The binder covers a surface of a DUF4279 domain-containing protein from Pseudomonadota that is made of an exposed strand near the C-terminus, a neighbouring helix and the loops around them. It is a 66-residue minibinder whose first strand pairs with that target strand, while its helix lies alongside.

Target sequence: MHHEDTTLASNKGRAYFGLSGYHFNPDDITRLIGLEPTKTNAAGASGALDKPVISTWEMSTEEVTDDVDIYVLTDLLTKQIEPVKDKIIQVIESHNLSPRLGVELTLSIDKDEECPEVGFGGRTTRLMSEIGAFINVDYKLSERI

Starting binder: MERKEMRLKIQIFFTPDTEDDSLLRADIQISTESFYKRYEMFILLDGVDEAFRQFMREAMKEVKSR

Predicted starting complex, target first:
């Protein structure tokens, strides 16, 4: 018997803190707050006239598999961004940015499996409230038919 | 070995109450491909965690009922 039979529907999760807005240069954000992002997207030439052009600046955890603990992931982010909270607030105002705390989860919801708990510690919630960030959780759910 | 995939999003927008800094005015949006609910309520800043658990449990009931 192999333990490998249990990996097909393994849970995955990551957390991120993101700033999004129209027409801003993510390099300005890096310079102003003094933190290197994990990922940026500078919107290119607009080809879709009926949709806004969105740029992003993001700090993300690595994706964790199997033993997903969202409290741990969001706490790691909080510890990284809390020291520059005032700088983040300043760039949000000066660049008209929308801040978010995000979680992306891939979960099995099979009948006899326990769904991992999603939650946020008080330090994280307080920091997001001070920054004006909203919380966004995206689930990709899988169930045996 | 067939598996059904579904997408679910839960968003919580909140602002501090102007008179009680332990209280948040929350706008909670829950959506799937075929389902959308929105709630407005006051929650404690330290209660966001429990509120999210409650909304997640309710969303899972809706997802599994399909």
């Amino acid at each position: 018997m192999h333990h490998e039979d249990t990996t097909l529907a393994s849970n995955k999760g990551r957390a991120y803190f993101g700033l999004s807005g129209y027409h801003f240069n993510p390099d300005d954000i890096t310079r102003l707050i003094g933190l290197e992002p994990t990922k940026t997207n500078a919107a290119g030439a607009s080809g879709a006239l009926d949709k806004p052009v969105i740029s992003t600046w993001e700090m993300s955890t690595e994706e964790v598999t199997d033993d997903v603990d969202i409290y741990v992931l969001t706490d790691l982010l909080t510890k990284q961004i809390e020291p520059v909270k005032d700088k983040i607030i300043q760039v949000i105002e000066s660049h008209n940015l929308s801040p978010r705390l995000g979680v992306e989860l891939t979960l099995s919801i099979d009948k006899d499996e326990e769904c991992p708990e999603v939650g946020f510690g008080g330090r994280t919630t307080r920091l997001m409230s001070e920054i004006g960030a909203f919380i966004n959780v995206d689930y990709k759910l899988s169930e045996r038919i | 070995m067939e598996r059904k995939e579904m997408r679910l999003k839960i968003q919580i927008f909140f602002t501090p109450d102007t008179e009680d800094d332990s209280l948040l005015r929350a706008d909670i949006q829950i959506s799937t491909e075929s389902f959308y609910k929105r709630y407005e309520m006051f929650i404690l800043l330290d209660g966001v965690d429990e509120a999210f658990r409650q909304f997640m449990r309710e969303a899972m009931k809706e997802v599994k009922s399909r």

All structures and outcomes here come from computer prediction, and none was measured in a lab. Each step makes its mutations in the best design so far and is compared with that design.

What does T32G+L45Y do? In the binder, T32 sits on the second strand with no steady target contact, and L45, on the helix, rests against the target's T125 and R126. The pair comes out ahead in the prediction and is carried forward. Y45 keeps both neighbours and also reaches the target's S129, although binder R53 loses a hydrogen bond. The larger ring probably covers more of the target helix, but a contribution from G32 cannot be excluded.

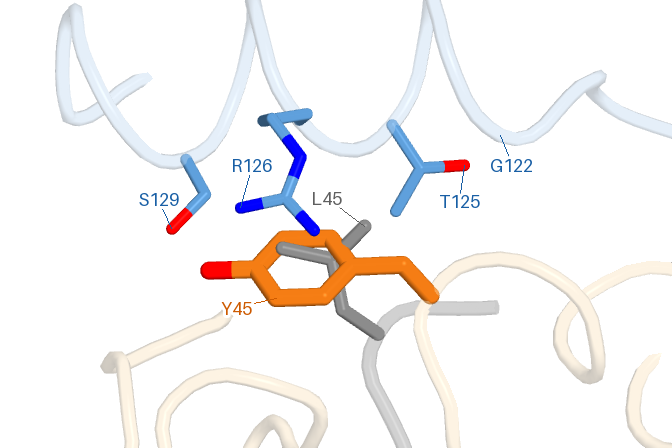
L45Y beside target T125, R126 and S129, with the old side chain gray, the new one orange and the target's residues blue. The close-ups each come from a single predicted structure, whose polar contacts are dashed; a bond that most other predictions lack is treated as absent in the text.

How does K4D+M60V fare? K4, early in the binder's first strand, pairs its backbone with target E143 and touches I145, while M60 on the helix meets target I109. Predicted affinity decreases sharply. D4 only grazes target S142, V60 contacts target C115, and binder E2 lets go of I145. Aspartate is a poor strand former and may loosen this end of the pairing.

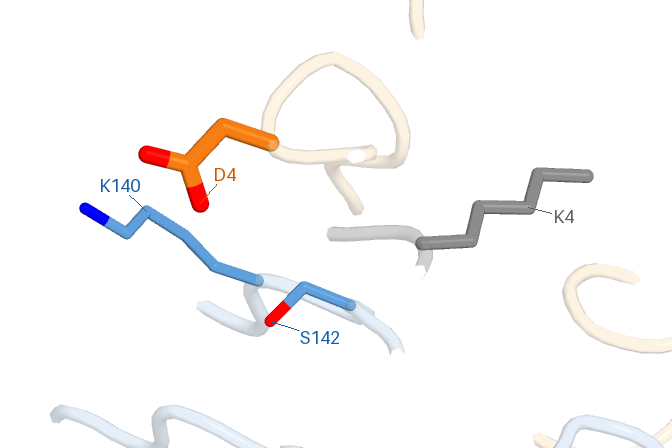
K4D near target K140 and S142, with the old binder laid onto the new pose.

What follows from K9E+K64L? The binder's strand residue K9 forms a salt bridge with target D138, and K64, near the end of its helix, brushes target I109 and E143. The result is a large predicted loss. E9 lies against target N136 without the bridge, and L64 has no steady contact. An acid near D138 may be repelled, though both mutations remove a positive charge and either could be responsible.

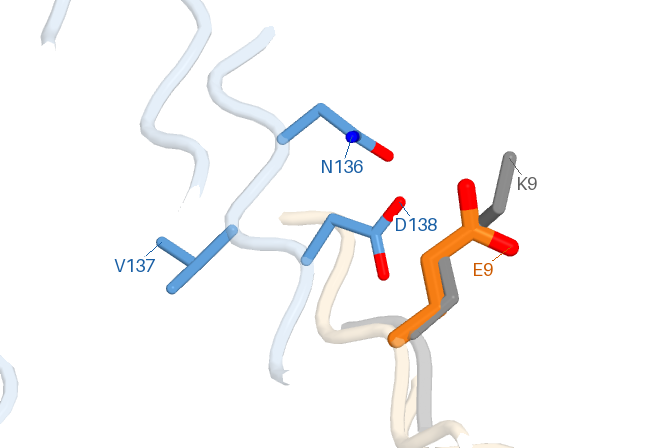
K9E with target N136, V137 and D138.

What about I10M+Q11R, side by side on the binder's first strand? I10 pairs its backbone with target V137 and leans on Y139, and Q11 hydrogen-bonds to target N136. Predicted binding is greatly reduced. M10 keeps the backbone bond but trades Y139 for side-chain contact with V137, while R11 leaves N136 for target F134. Losing the aromatic contact and the polar one may both matter.

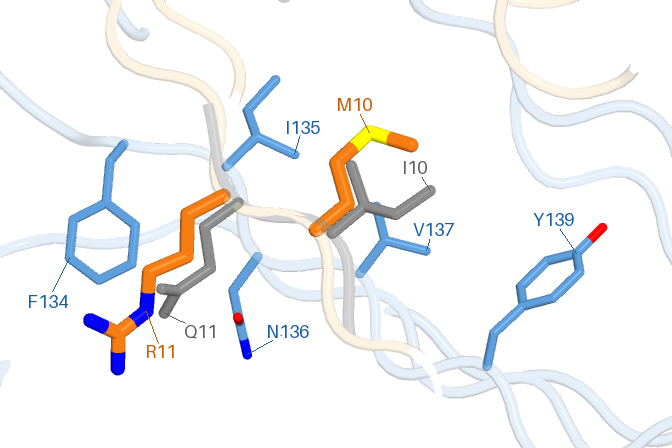
I10M and Q11R along target F134 to V137 and Y139.

Where does D21E+D49E lead? D21, in a binder loop, lightly touches target R126. D49, on the helix, hydrogen-bonds to target Y71 and to the backbone of F120. This design comes out behind in the prediction. E21 has no steady contact, and E49 lies against target Y71 and G121 with neither hydrogen bond. The charges are the same, so the extra side-chain length probably puts the acid out of position.

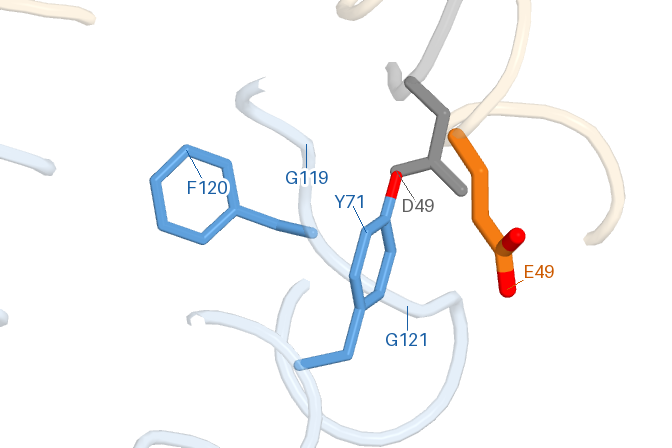
D49E with target Y71, G119, F120 and G121.

What is the effect of F14Y+D21N? F14, late in the binder's first strand, nestles against target T125 and I135, and binder D21 skims target R126. Predicted affinity decreases. Y14 retains only I135, and N21 makes no steady contact. A hydroxyl may fit poorly in this largely nonpolar spot, or the loop may miss its negative charge near R126.

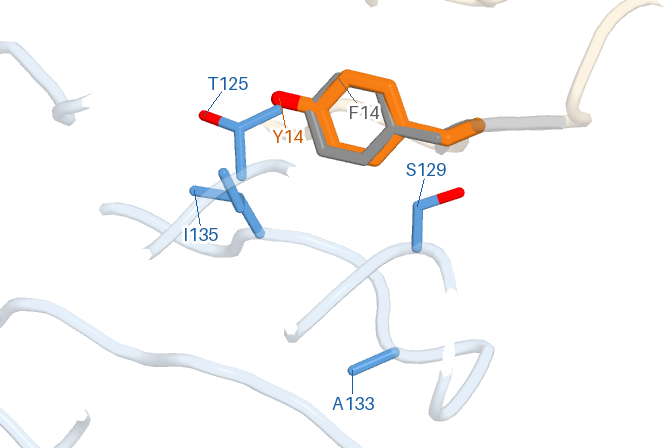
F14Y among target T125, S129, A133 and I135.

How does the binder's helix respond to M56R+K64M? M56 rests on target Y139, and K64 has only faint contact with target I109 and E143. Predicted binding is essentially unchanged, so neither mutation is kept. R56 still meets Y139, and M64 settles against I109. Both new side chains are long and flexible, which may let them stand in for the old ones.

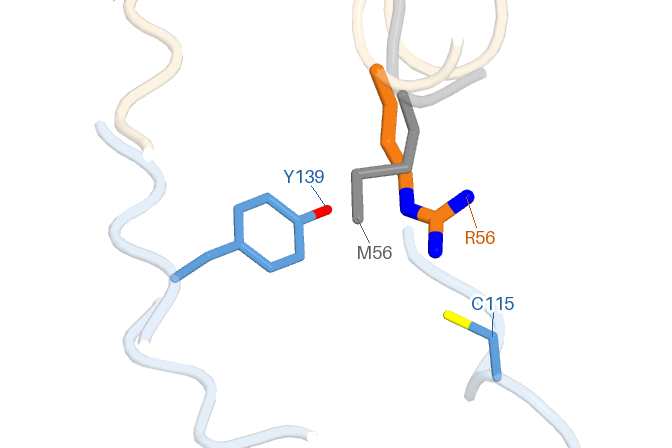
M56R near target C115 and Y139.

What happens with I10K+D49S? On the binder's strand, I10 contacts target V137 and Y139; on its helix, D49 bonds to target Y71 and F120. The design falls far behind in the prediction. Its placement on the target is too uncertain for new contacts to be described. A charge in a hydrophobic position and a serine too short to replace aspartate are both plausible causes.

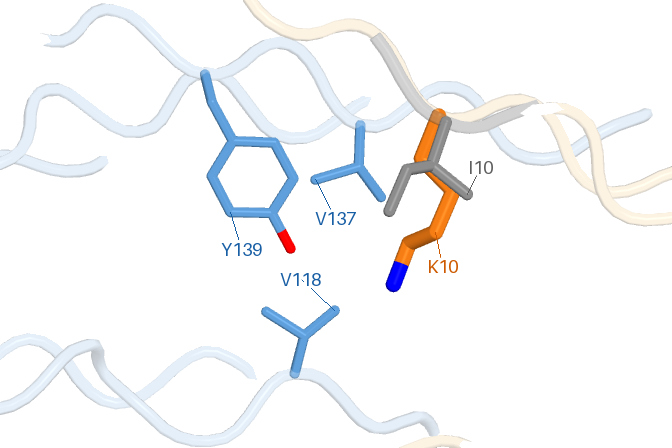
I10K with target V118, V137 and Y139.

What comes of E2N+V48F? E2, just before the binder's first strand, pairs its backbone with target I145, and V48 on the helix touches target T125. Predicted affinity increases, and this becomes the best design so far. N2 and F48 keep the same partners, while binder R3 and E5 gain hydrogen bonds to target I109 and S142, and a few other contacts lapse. Removing an acid near the target's acidic residues may help, as may a larger side chain against T125, but the two effects cannot be separated.

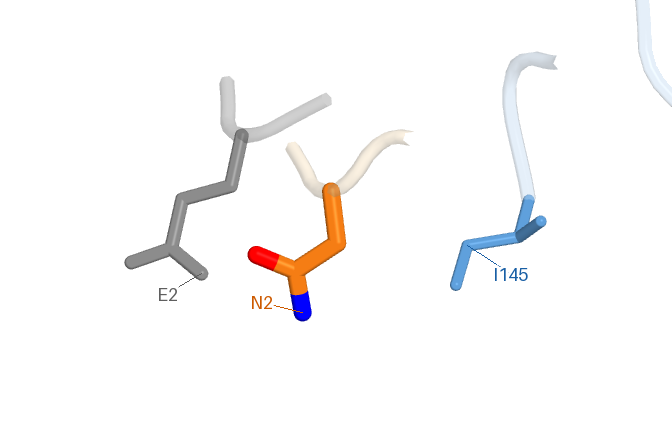
E2N beside target I145.

What does L24I+K64R change? L24, on the binder's second strand, grazes target T125. In the current design, K64 bonds to the backbone of target E113, touches C115 and forms a salt bridge with E143. The prediction shows no real gain or loss, and the pair is set aside. I24 stays peripheral, while R64 preserves the lysine's contacts and adds target K111 and L141. Both swaps conserve the chemistry, which likely explains the tie.

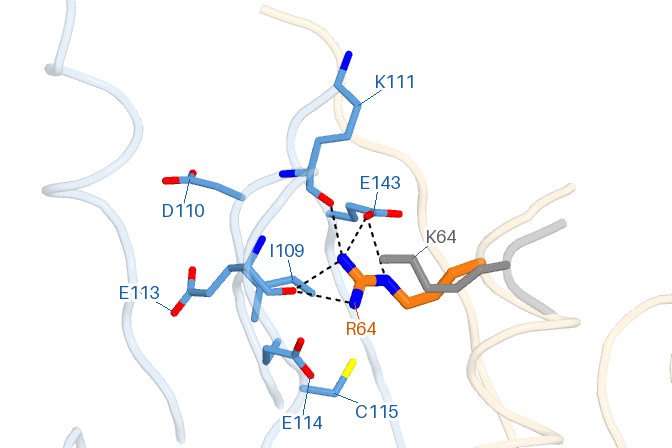
K64R with target K111, E113, C115 and E143.

And K9R+K64Y? Binder K9 now only brushes target N136 and V137, while binder K64 engages target E113, C115 and E143. Predicted binding is reduced. R9 gains a salt bridge to target D138, but Y64 gives up the lysine's contacts and merely skims target L107 and L141. Since methionine was tolerated at 64 earlier, the ring's shape may matter more than the missing charge.

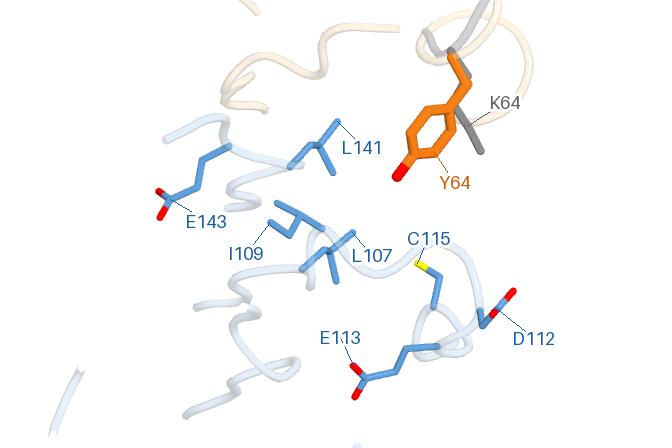
K64Y among target L107, E113, C115, L141 and E143.

How do K4D+I10M behave together on the binder's first strand? K4 pairs its backbone with target E143, and I10 lies against target V137 and Y139. A large predicted loss follows. D4 loses the backbone bond, M10 loses Y139, and binder M1 and N2 detach from the target's tail. The same end came loose with K4D before, suggesting that an acid facing E143 frays the pairing.

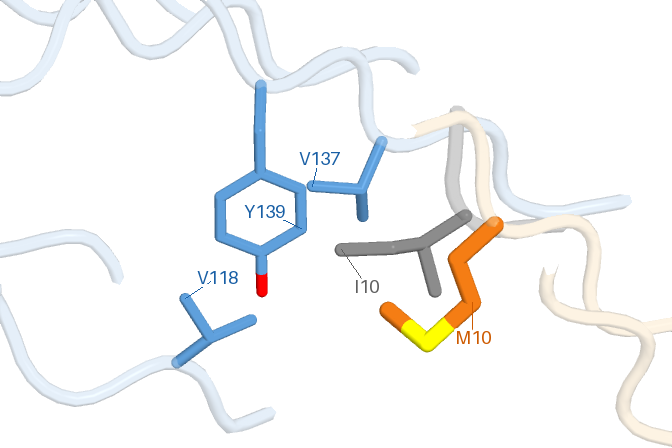
I10M with target V118, V137 and Y139.

What does the prediction make of F14L+M56F? The binder's F14 now touches target T125, M128, S129 and I135, while M56 on its helix has no steady contact. The design comes out about level and is not kept. L14 holds only S129 and I135, whereas F56 reaches target E117, V118 and Y139. Either both hydrophobic swaps are tolerated or one offsets the other.

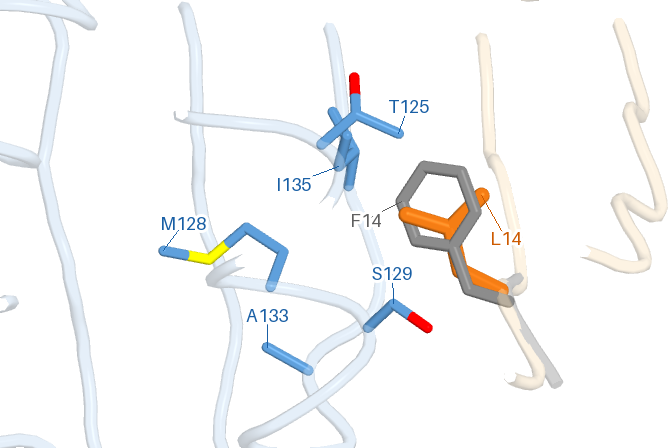
F14L with target T125, M128, S129 and I135.

How does I10M+T15I turn out? Binder I10 sits against target V137 and Y139, and T15, further along the same strand, has no steady contact. Predicted affinity decreases. I15 also makes none, and M10 again keeps V137 but loses Y139. Every design with I10M has shown this loss, which suggests that branched isoleucine fits better, although the mutation is never tested alone.

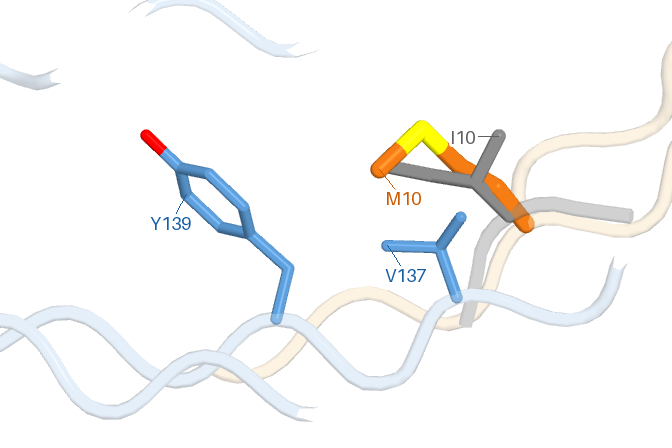
I10M beside target V137 and Y139.

What is the outcome of R3K+M56F? R3, at the start of the binder's first strand, hydrogen-bonds to target S108, I109 and S142 and lies along E143 and R144. Binder M56 has no steady partner. Predicted binding is about the same, so the best design so far stands. K3 makes only glancing contacts, and F56 again meets target E117, V118 and Y139. The arginine's bonds may be dispensable while a positive charge remains, or F56 may compensate.

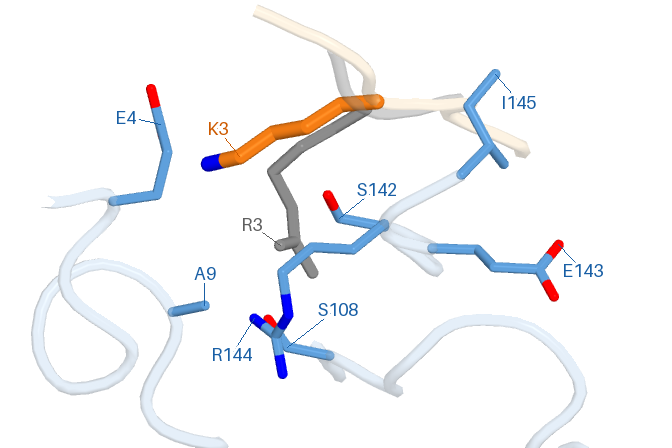
R3K near target S108, S142, E143, R144 and I145.

Where does E5R+R57K leave the design? E5 on the binder's strand hydrogen-bonds to target S142, and R57 on its helix forms a salt bridge with target E117. The pair comes out behind in the prediction. R5 only grazes target L141, and K57 hardly reaches E117. Each mutation gives up a polar interaction, so either could account for the result.

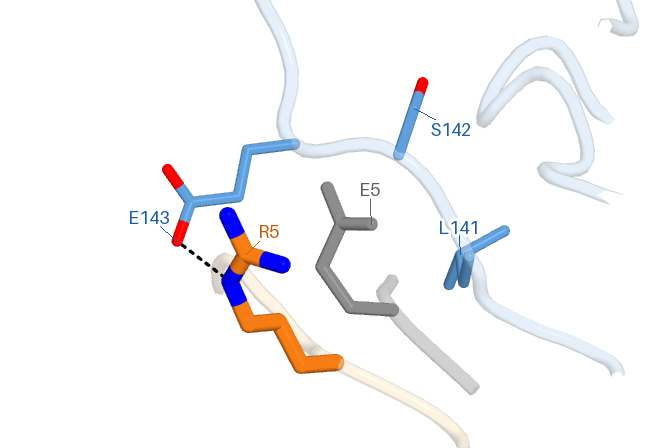
E5R with target L141, S142 and E143.

What does R3L+S22A bring? Binder R3 bonds to target S108, I109 and S142, and S22, in a binder loop, brushes target R126. Predicted affinity decreases steeply. L3 touches only target R144, A22 skims target S129, and binder E5 loses its bond to S142. Given that lysine was tolerated, position 3 probably needs a polar or positive side chain, though S22A may share in the loss.

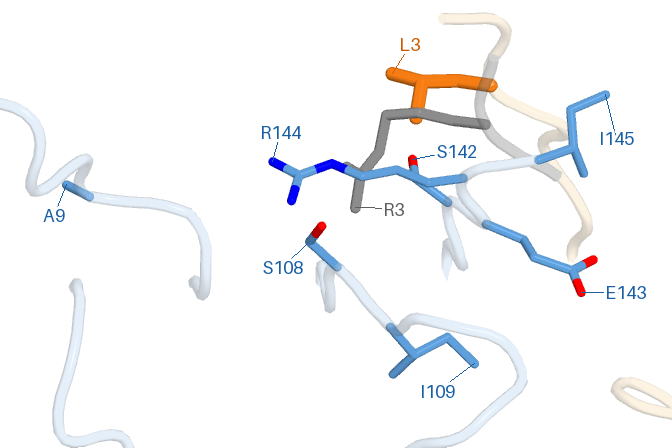
R3L near target S108, I109, S142 and R144.

What happens with D21Q+D49V? The backbone of binder D21 hydrogen-bonds to target R126, and binder D49 bonds to target Y71 and F120. Predicted binding is reduced. Q21 has no steady contact, and V49, which cannot hydrogen-bond through its side chain, touches only target G121. As with glutamate, the bonds made by D49 disappear. However, every replacement at 21 has also accompanied a loss, so both aspartates may count.

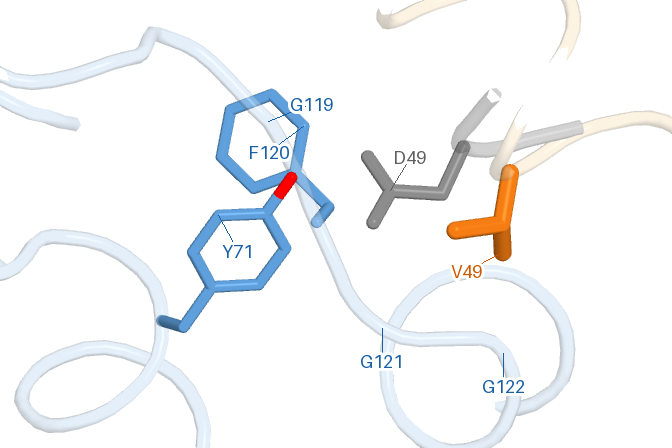
D49V with target Y71, F120 and G121.

The best design overall carries E2N+T32G+L45Y+V48F. It comes out far ahead of the starting binder in the prediction, with a confidently modelled interface.

Final binder: MNRKEMRLKIQIFFTPDTEDDSLLRADIQISGESFYKRYEMFILYDGFDEAFRQFMREAMKEVKSR

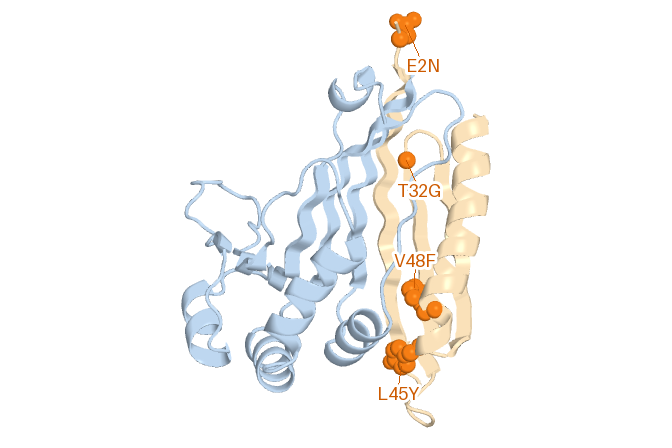
The whole final complex, with the target pale blue, the binder pale orange and the side chains that differ from the start as orange spheres.

For this target, the predictions favor unbroken backbone pairing between binder positions 2 to 12 and the target stretch from I145 back to I135. Along that binder strand they favor a positive residue at 3, lysine over aspartate at 4, isoleucine at 10 against target V137 and Y139, and a nonpolar side chain at 14. Binder E5 and Q11 supply hydrogen bonds to target S142 and N136.

On the binder's helix, the favored design places aromatics at 45 and 48 against the target helix around T125, and aspartate at 49 to bond with target Y71 and F120. Binder F52, never varied, covers target V118 to F120, while R53 and R57 pair with target E117. Position 56 is permissive, and 64 accepts long, flexible side chains.

The predictions argue against acids at binder positions 4 and 9, leucine at 3, methionine or lysine at 10, tyrosine at 14 or 64, and replacing D21 or D49. Because the mutations came in pairs, each of these preferences remains an inference.